# A minibinder against lumazine synthase, one substitution at a time

The target is 6,7-dimethyl-8-ribityllumazine synthase from a Phycisphaerae bacterium, an enzyme of riboflavin biosynthesis. The site spans two helices, a neighbouring strand and the N-terminal tail, and the binder is an 81-residue helical protein.

Target sequence: MQSGSSTTSSASELKVAIITSSYHDNITGELSRGAETAFLEAGGLPEHCIHVQAAGAWELPVLAKQLSQLNQVDAIVALGCIITGETTHDQVIGNAIAQGLMNVSLDWANPVSMGVLTCQTIEQAEARSSSTSSNKGREAMRAAINTAVTLKEFRQ

Starting binder: SDAEARRRQAVYNILRQFFQIVAPDDDDDFFDDFLDFLDDPSGDDAFGEFFDLLRDGDATFRDLFDLYMDYFNRFLDYLNR

Predicted structure:
Amino acid sequence: MQSGSSTTSSASELKVAIITSSYHDNITGELSRGAETAFLEAGGLPEHCIHVQAAGAWELPVLAKQLSQLNQVDAIVALGCIITGETTHDQVIGNAIAQGLMNVSLDWANPVSMGVLTCQTIEQAEARSSSTSSNKGREAMRAAINTAVTLKEFRQ
Amino acid sequence: SDAEARRRQAVYNILRQFFQIVAPDDDDDFFDDFLDFLDDPSGDDAFGEFFDLLRDGDATFRDLFDLYMDYFNRFLDYLNR
Repeated sequence: MQSGSSTTSSASELKVAIITSSYHDNITGELSRGAETAFLEAGGLPEHCIHVQAAGAWELPVLAKQLSQLNQVDAIVALGCIITGETTHDQVIGNAIAQGLMNVSLDWANPVSMGVLTCQTIEQAEARSSSTSSNKGREAMRAAINTAVTLKEFRQ
Repeated sequence: SDAEARRRQAVYNILRQFFQIVAPDDDDDFFDDFLDFLDDPSGDDAFGEFFDLLRDGDATFRDLFDLYMDYFNRFLDYLNR
């Protein structure tokens, strides 16, 4: 029995940034569409959804840091794709990105969601970037919206 | 009443956000197991502790994360016992 719900709060008063890695761009493009669709479905305004392109997943934390310092959005969603097994360093890279994004969020005190796929195969990444409810970008945006709304409720 | 449900939803949103960052290969079943661990009636009132911090005007987002990591590490220890 699930406690609490993954229902999505209204995004009508939120501004968000989506940072999308260009590496594996067919997959990360679907993640970006999923994230944007989740924002719009929650009542977000198209003009309040800022898109930023990163060359690769490694650049996601520094771009998130710059966006947090500009402080013009309520939430950041960082999107990427790492196919593991190409080197023994793929897992280390994914962990470093997660720590970098977490540090940006904690320093900024606003949500930074990680929609970076770490999959063993492209087929797995395609499943997690489809237009269905399993799209990682969609899940990342919904978490960011809900957190942003919750923080606004409890900040004076 | 609905006030308790709203409190749990607010805490759920924060827990989901931290879980999403810390466990990037997240599995909804794993998160549900963590929530079940937090709801164990023989344990501490985790949701109450998070809600008290969430509404504390002096508490920071980093304070919430530190409490999250304390419970998450207890959960990992429980899984390894």

All structures and binding outcomes here are computer predictions, with nothing measured in the lab. Each candidate carries substitutions in the binder and is compared with the reference, the best design up to that point.

## The tail, the strand and the helix 4 contact

The first candidate is Tyr12Thr, in binder helix 1, where the tyrosine rests against Gly4 and Ser5 of the target's tail. Predicted affinity decreases sharply, and the model cannot place the binder with confidence. Threonine may be too short to offer the tail the same surface.

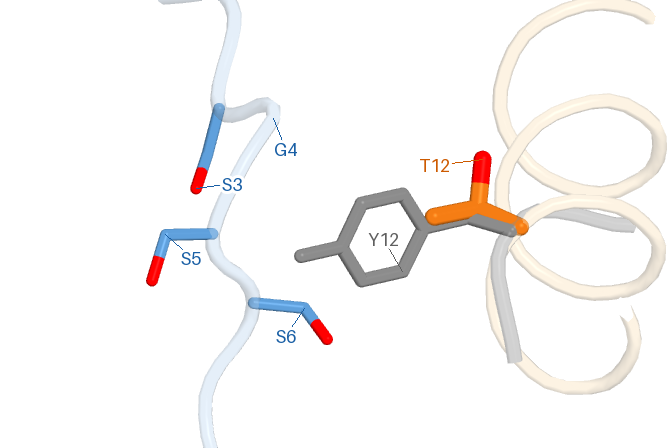
Tyr12Thr beside target Gly4 and Ser5, with the old side chain in gray, the new one in orange and target residues in blue. Throughout, dashed lines are the polar contacts of just the one model drawn; a bond that most other predictions lack is treated as absent in the text.

Arg62Ser replaces a helix 4 arginine that lies against target Leu106 and forms a salt bridge with Asp107. It is predicted to weaken binding. Serine only grazes Leu106 and the salt bridge is gone, which likely explains the loss. Binder Leu54 also slips off target Thr150.

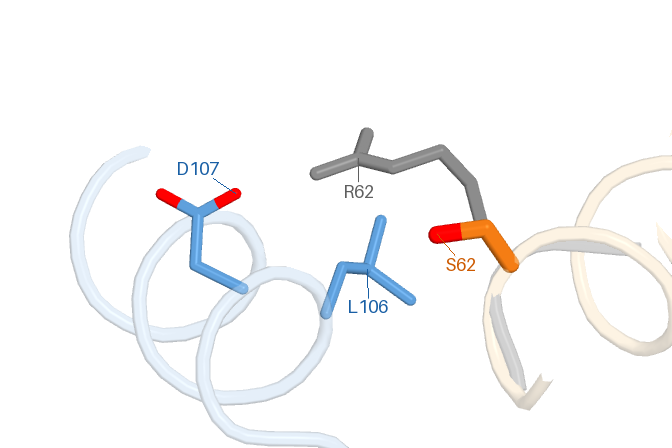
Arg62Ser with target Leu106 and Asp107.

Tyr12His puts a smaller aromatic ring where tyrosine meets target Gly4 and Ser5. This candidate is far less likely to bind, by the model, and has no reliable pose. A ring alone seems insufficient, so tyrosine's size or hydroxyl may matter.

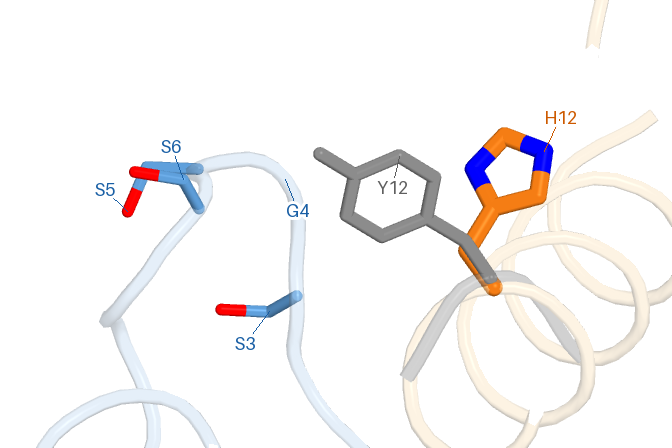
Tyr12His near target Ser3 through Ser6.

Gln20Leu removes a helix 1 glutamine that sits on target Ser113 and Met114 and hydrogen-bonds to the Met114 backbone. Predicted affinity increases, and this becomes the reference. Leucine only brushes target Met114, Lys136, Glu139 and Ala143. Farther away, the backbones of binder Leu53 and Leu54 gain hydrogen bonds to target Arg155, and Leu54 packs against it. The benefit may come from the binder settling differently, since the local contacts do not explain it.

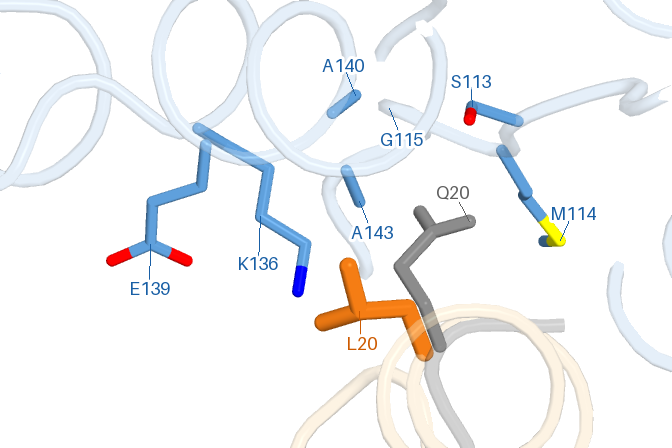
Gln20Leu among target Ser113, Met114, Lys136, Glu139 and Ala143.

Arg62Tyr trades the arginine on target Leu106 and Asp107 for an aromatic residue. It is predicted to be strongly deleterious, leaving the binder's position uncertain. Like serine, tyrosine cannot form the salt bridge, and its rigid ring may also fit poorly.

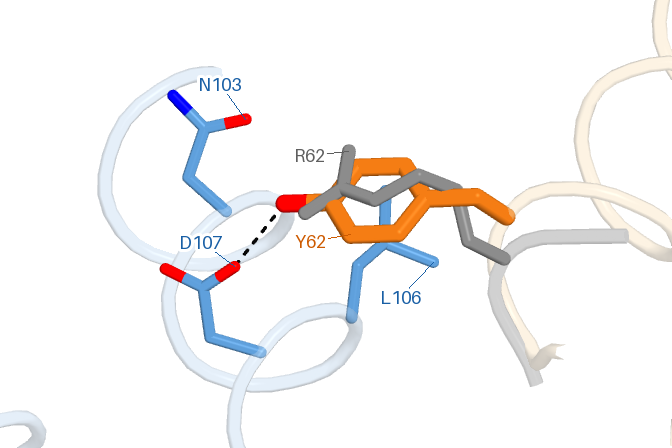
Arg62Tyr beside target Asn103, Leu106 and Asp107.

## Around the target's C-terminal helix

Phe47Tyr and Phe61Leu come together. Binder Phe47 has no lasting target contact, while Phe61 nestles against target Leu106, Ala109 and Leu151. The pair is predicted to bind more weakly. Tyr47 just reaches target Ser3, Leu61 keeps Leu106 and Ala109 but loses Leu151, and binder Leu53 and Leu54 lose their hydrogen bonds to target Arg155. An underfilled patch at position 61 is plausible, though neither substitution is tested alone.

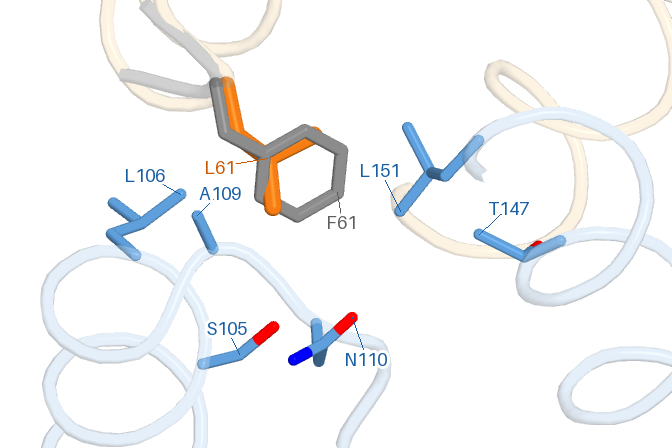
Phe61Leu with target Leu106, Ala109 and Leu151.

Ala59Ser adds a hydroxyl to a binder loop residue whose backbone hydrogen-bonds to target Arg155. The change is predicted to be neutral, so the reference stays. Serine keeps that bond and adds one from its side chain, but binder Leu54 stops packing against Arg155. The gain and loss may cancel.

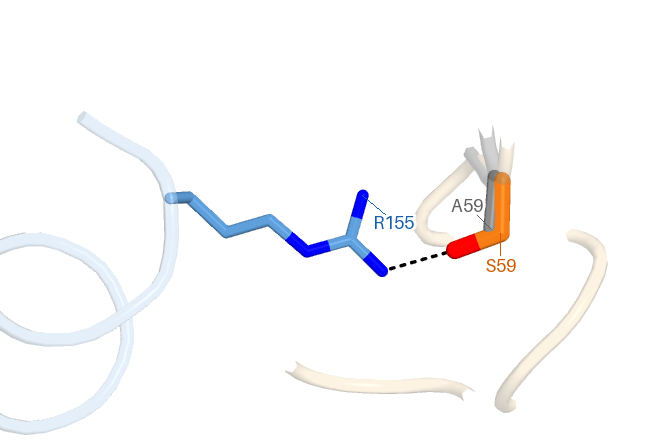
Ala59Ser next to target Arg155.

Ile14Val and Leu20Ala shorten two helix 1 side chains. Ile14 leans on target Thr150, and Leu20 lightly touches target Met114, Lys136, Glu139 and Ala143. Predicted affinity drops steeply, and no dependable complex emerges. Lost nonpolar surface is a likely cause, but the blame cannot be divided between the two.

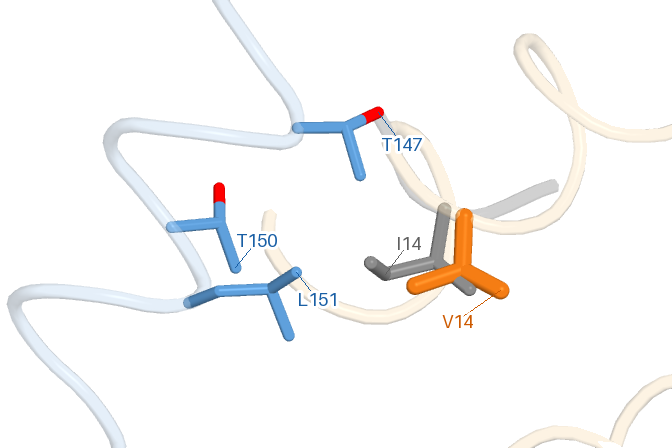
Ile14Val near target Thr147, Thr150 and Leu151.

Phe61Glu places an acid where the ring meets target Leu106, Ala109 and Leu151. The model rates binding as much less likely and finds no convincing arrangement. Burying a charge among nonpolar side chains is costly, and both replacements at this position are consistent with a need for a large hydrophobic group.

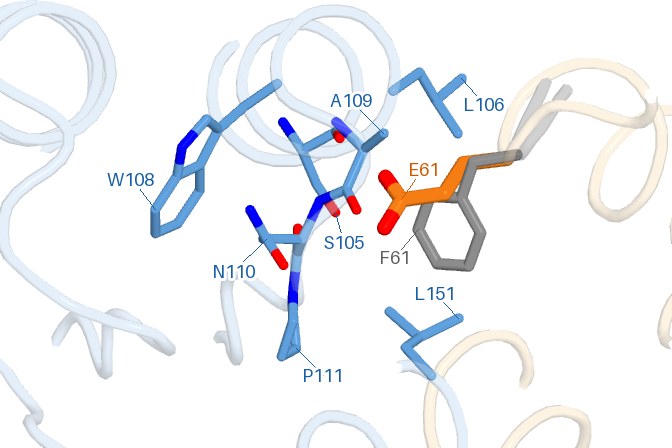
Phe61Glu, laid onto the earlier design's pose, with target Leu106, Ala109 and Leu151.

## Helices 1 and 3 against the tail and C-terminal helix

Arg8Leu replaces a binder arginine that lies along target Met1 and hydrogen-bonds to the Gln2 backbone. It is predicted to weaken binding greatly, with no trustworthy pose. Leucine cannot donate that hydrogen bond, which may help hold the tail.

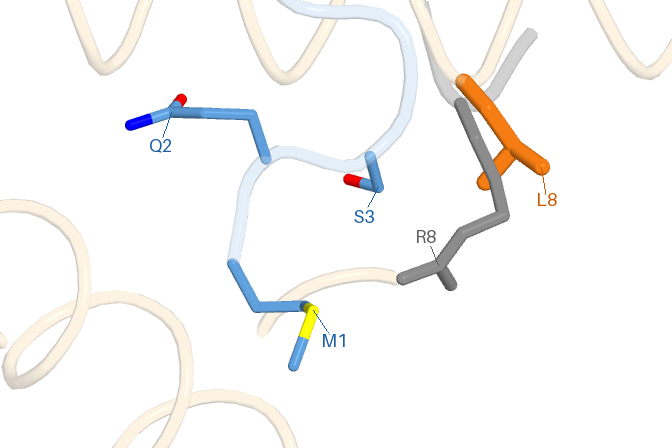
Arg8Leu beside target Met1, Gln2 and Ser3.

Arg16Glu reverses the charge of a binder residue salt-bridged to target Glu139. Predicted affinity decreases. The glutamate finds another partner in target Arg142, while binder Leu53 loses its hydrogen bond to target Arg155. The new bridge apparently fails to compensate, perhaps because Glu139 now faces a like charge.

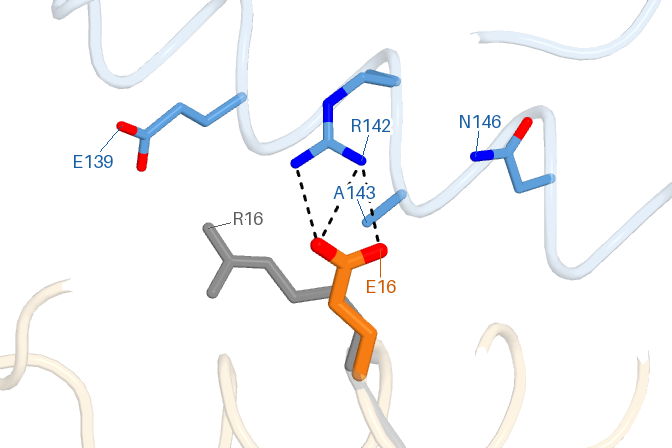
Arg16Glu with target Glu139 and Arg142.

Leu54Tyr enlarges a helix 3 residue that contacts target Thr150, Phe154 and Arg155, the last also through a backbone hydrogen bond. The candidate is predicted to bind far more weakly, and its placement is unresolved. Tyrosine may be too bulky for the space leucine occupies.

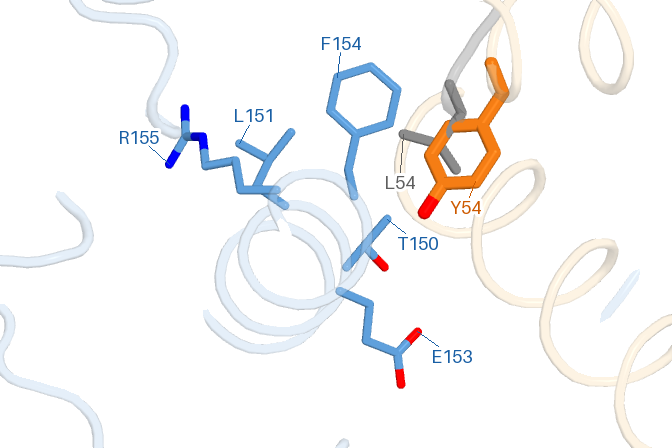
Leu54Tyr against target Thr150, Phe154 and Arg155.

Tyr12Met and Phe18Leu remove two binder rings, one on target Gly4 and Ser5, the other on target Met102. Together they are predicted to be highly deleterious, and the model settles on no clear pose. This fits the earlier losses at position 12, so it says little about Phe18 itself.

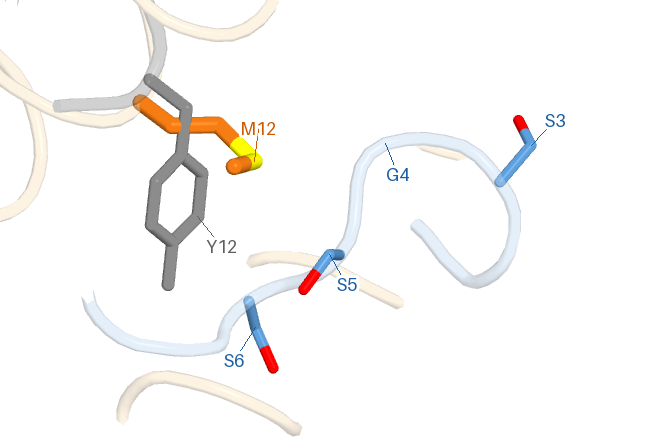
Tyr12Met near target Gly4 and Ser5.

Arg8Lys keeps the positive charge of the residue touching target Met1 and Gln2. Binding is predicted to weaken, though less than with leucine. Lysine merely skims target Ser3, and binder Leu53 and Leu54 lose their hold on target Arg155. Charge seems to supply only part of what arginine offers, with its reach and hydrogen bonding perhaps supplying the rest.

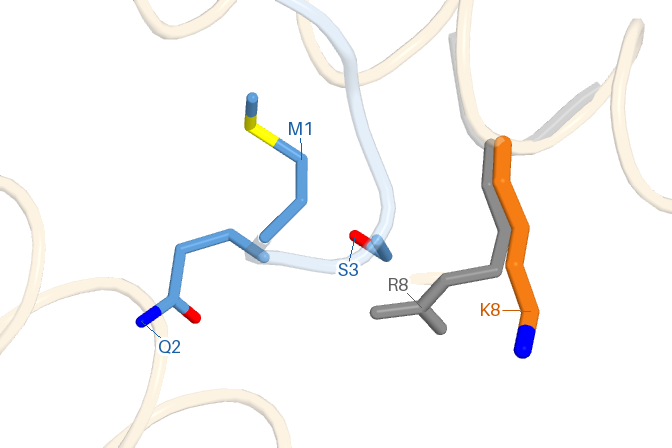
Arg8Lys with target Met1, Gln2 and Ser3.

Arg8Ile swaps the same arginine, on target Met1 and Gln2, for a branched hydrocarbon. Predicted affinity falls a long way, and the binder cannot be positioned reliably. As with leucine, a shorter nonpolar side chain appears unable to engage the tail.

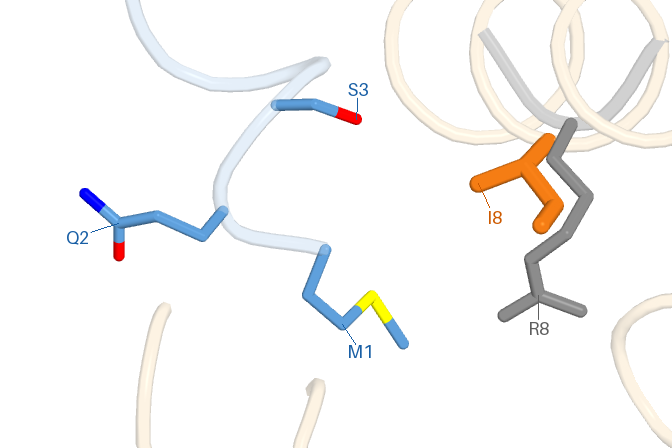
Arg8Ile near target Met1, Gln2 and Ser3.

## The strand, target Met102 and their surroundings

Gln17Phe replaces a helix 1 glutamine that hydrogen-bonds to target Ser113 and the Val112 backbone while resting on Thr147. The substitution is predicted to strengthen binding and gives a new reference. The ring packs against target Pro111, Val112, Ser113 and Thr147. Covering this hollow between strand and helix probably outweighs the lost hydrogen bonds, which water can also provide.

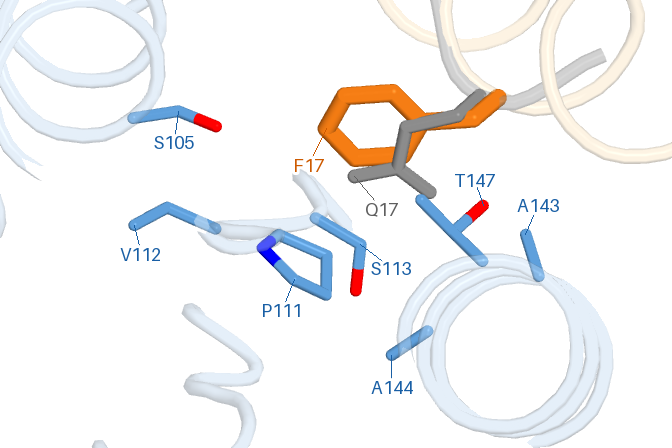
Gln17Phe among target Pro111, Val112, Ser113 and Thr147.

Ile21Thr and Phe65Tyr each introduce a hydroxyl. Binder Ile21 touches target Met102, and Phe65 touches Met102 and Leu106. The pair is predicted to bind more tightly, and both are carried forward. Thr21 keeps Met102 and adds target Met114, Tyr65 retains the old partners, and binder Pro24 loses a backbone hydrogen bond to target Lys136. Slightly more polar residues may suit the rim of this patch, but neither can be credited alone.

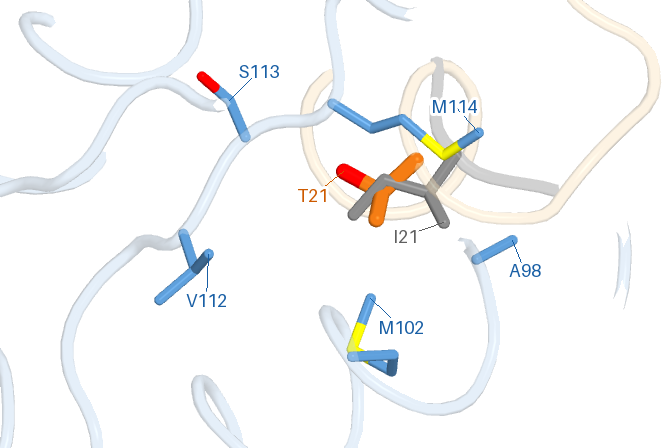
Ile21Thr with target Met102 and Met114.

Pro24Leu and Asp26Phe alter the loop after binder helix 1. Pro24 now has no persistent target contact, and Asp26 only grazes target Arg128. Predicted affinity is essentially unchanged, and the reference stands. Neither new side chain holds a contact, suggesting that the added hydrophobic surface has nothing to rest on.

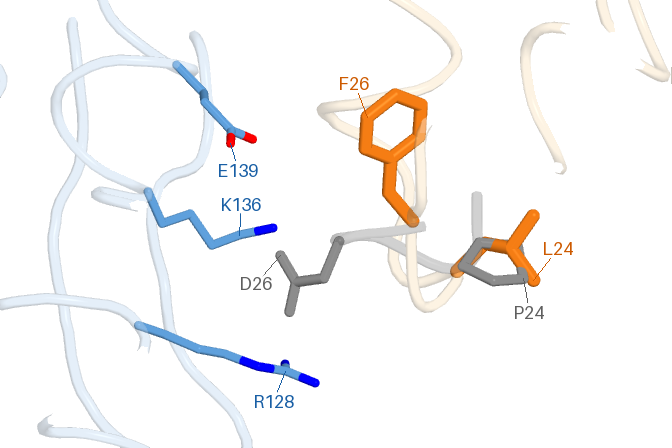
Pro24Leu and Asp26Phe with target Arg128, Lys136 and Glu139.

Ile14Asn makes a polar residue of the isoleucine that now contacts target Thr150 and Leu151. The candidate is much less likely to bind, by the model, and yields no credible pose. An amide probably sits badly in this nonpolar spot. Together with the valine-containing pair, this suggests that isoleucine's full hydrophobic bulk matters.

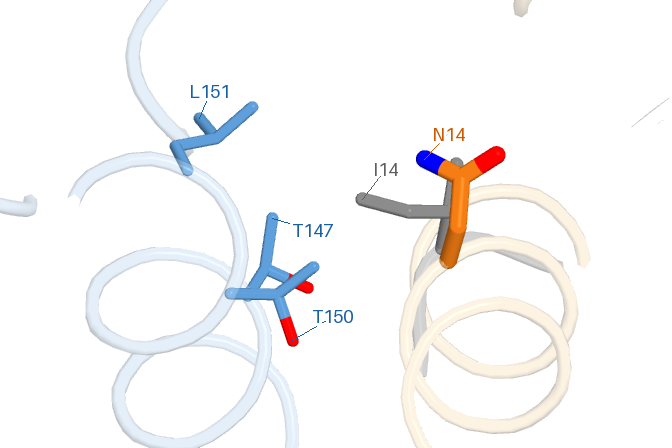
Ile14Asn beside target Thr147, Thr150 and Leu151.

## What the target asks of a binder

The best design combines Gln17Phe, Gln20Leu, Ile21Thr and Phe65Tyr. It is predicted to bind far more tightly than the starting binder, with a confidently modelled interface.

Final binder: SDAEARRRQAVYNILRFFFLTVAPDDDDDFFDDFLDFLDDPSGDDAFGEFFDLLRDGDATFRDLYDLYMDYFNRFLDYLNR

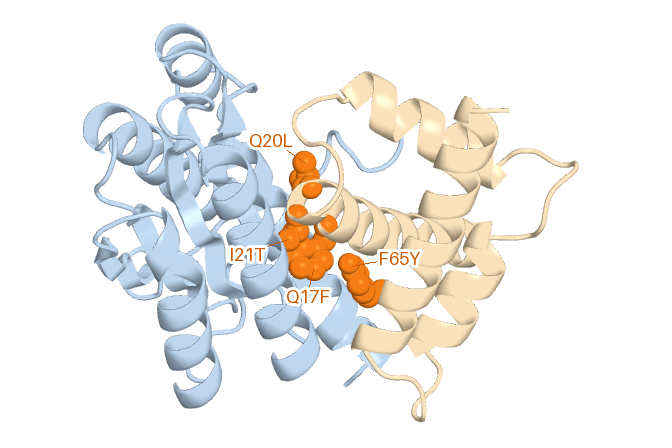
The final complex, with the target in pale blue, the binder in pale orange and side chains that differ from the start as orange spheres.

The predictions favor a well-fitted hydrophobic centre. Binder Phe17 covers the hollow by target Pro111 and Thr147, Ile14 meets Thr150 and Leu151, Leu54 lies on Phe154, and Phe61 spans Leu106, Ala109 and Leu151. At binder position 20 they prefer leucine to glutamine, and around target Met102 they favor Thr21 and Tyr65 as a pair.

At the edges, they favor keeping binder Arg62 opposite target Asp107 and Arg16 near Glu139, along with the backbone hydrogen bonds to target Arg155. Binder Arg8 and Tyr12 resist every replacement tried, although their partner is a probably flexible tail and Arg8 is not among the final design's steady contacts.

The changes to avoid, by these predictions, are polar or charged residues at binder positions 14 and 61, a bulky ring at 54, and loss of the positive charge at 8, 16 or 62. Extra hydrophobic bulk at 24 and 26, or an extra hydrogen bond from 59, brings no predicted gain.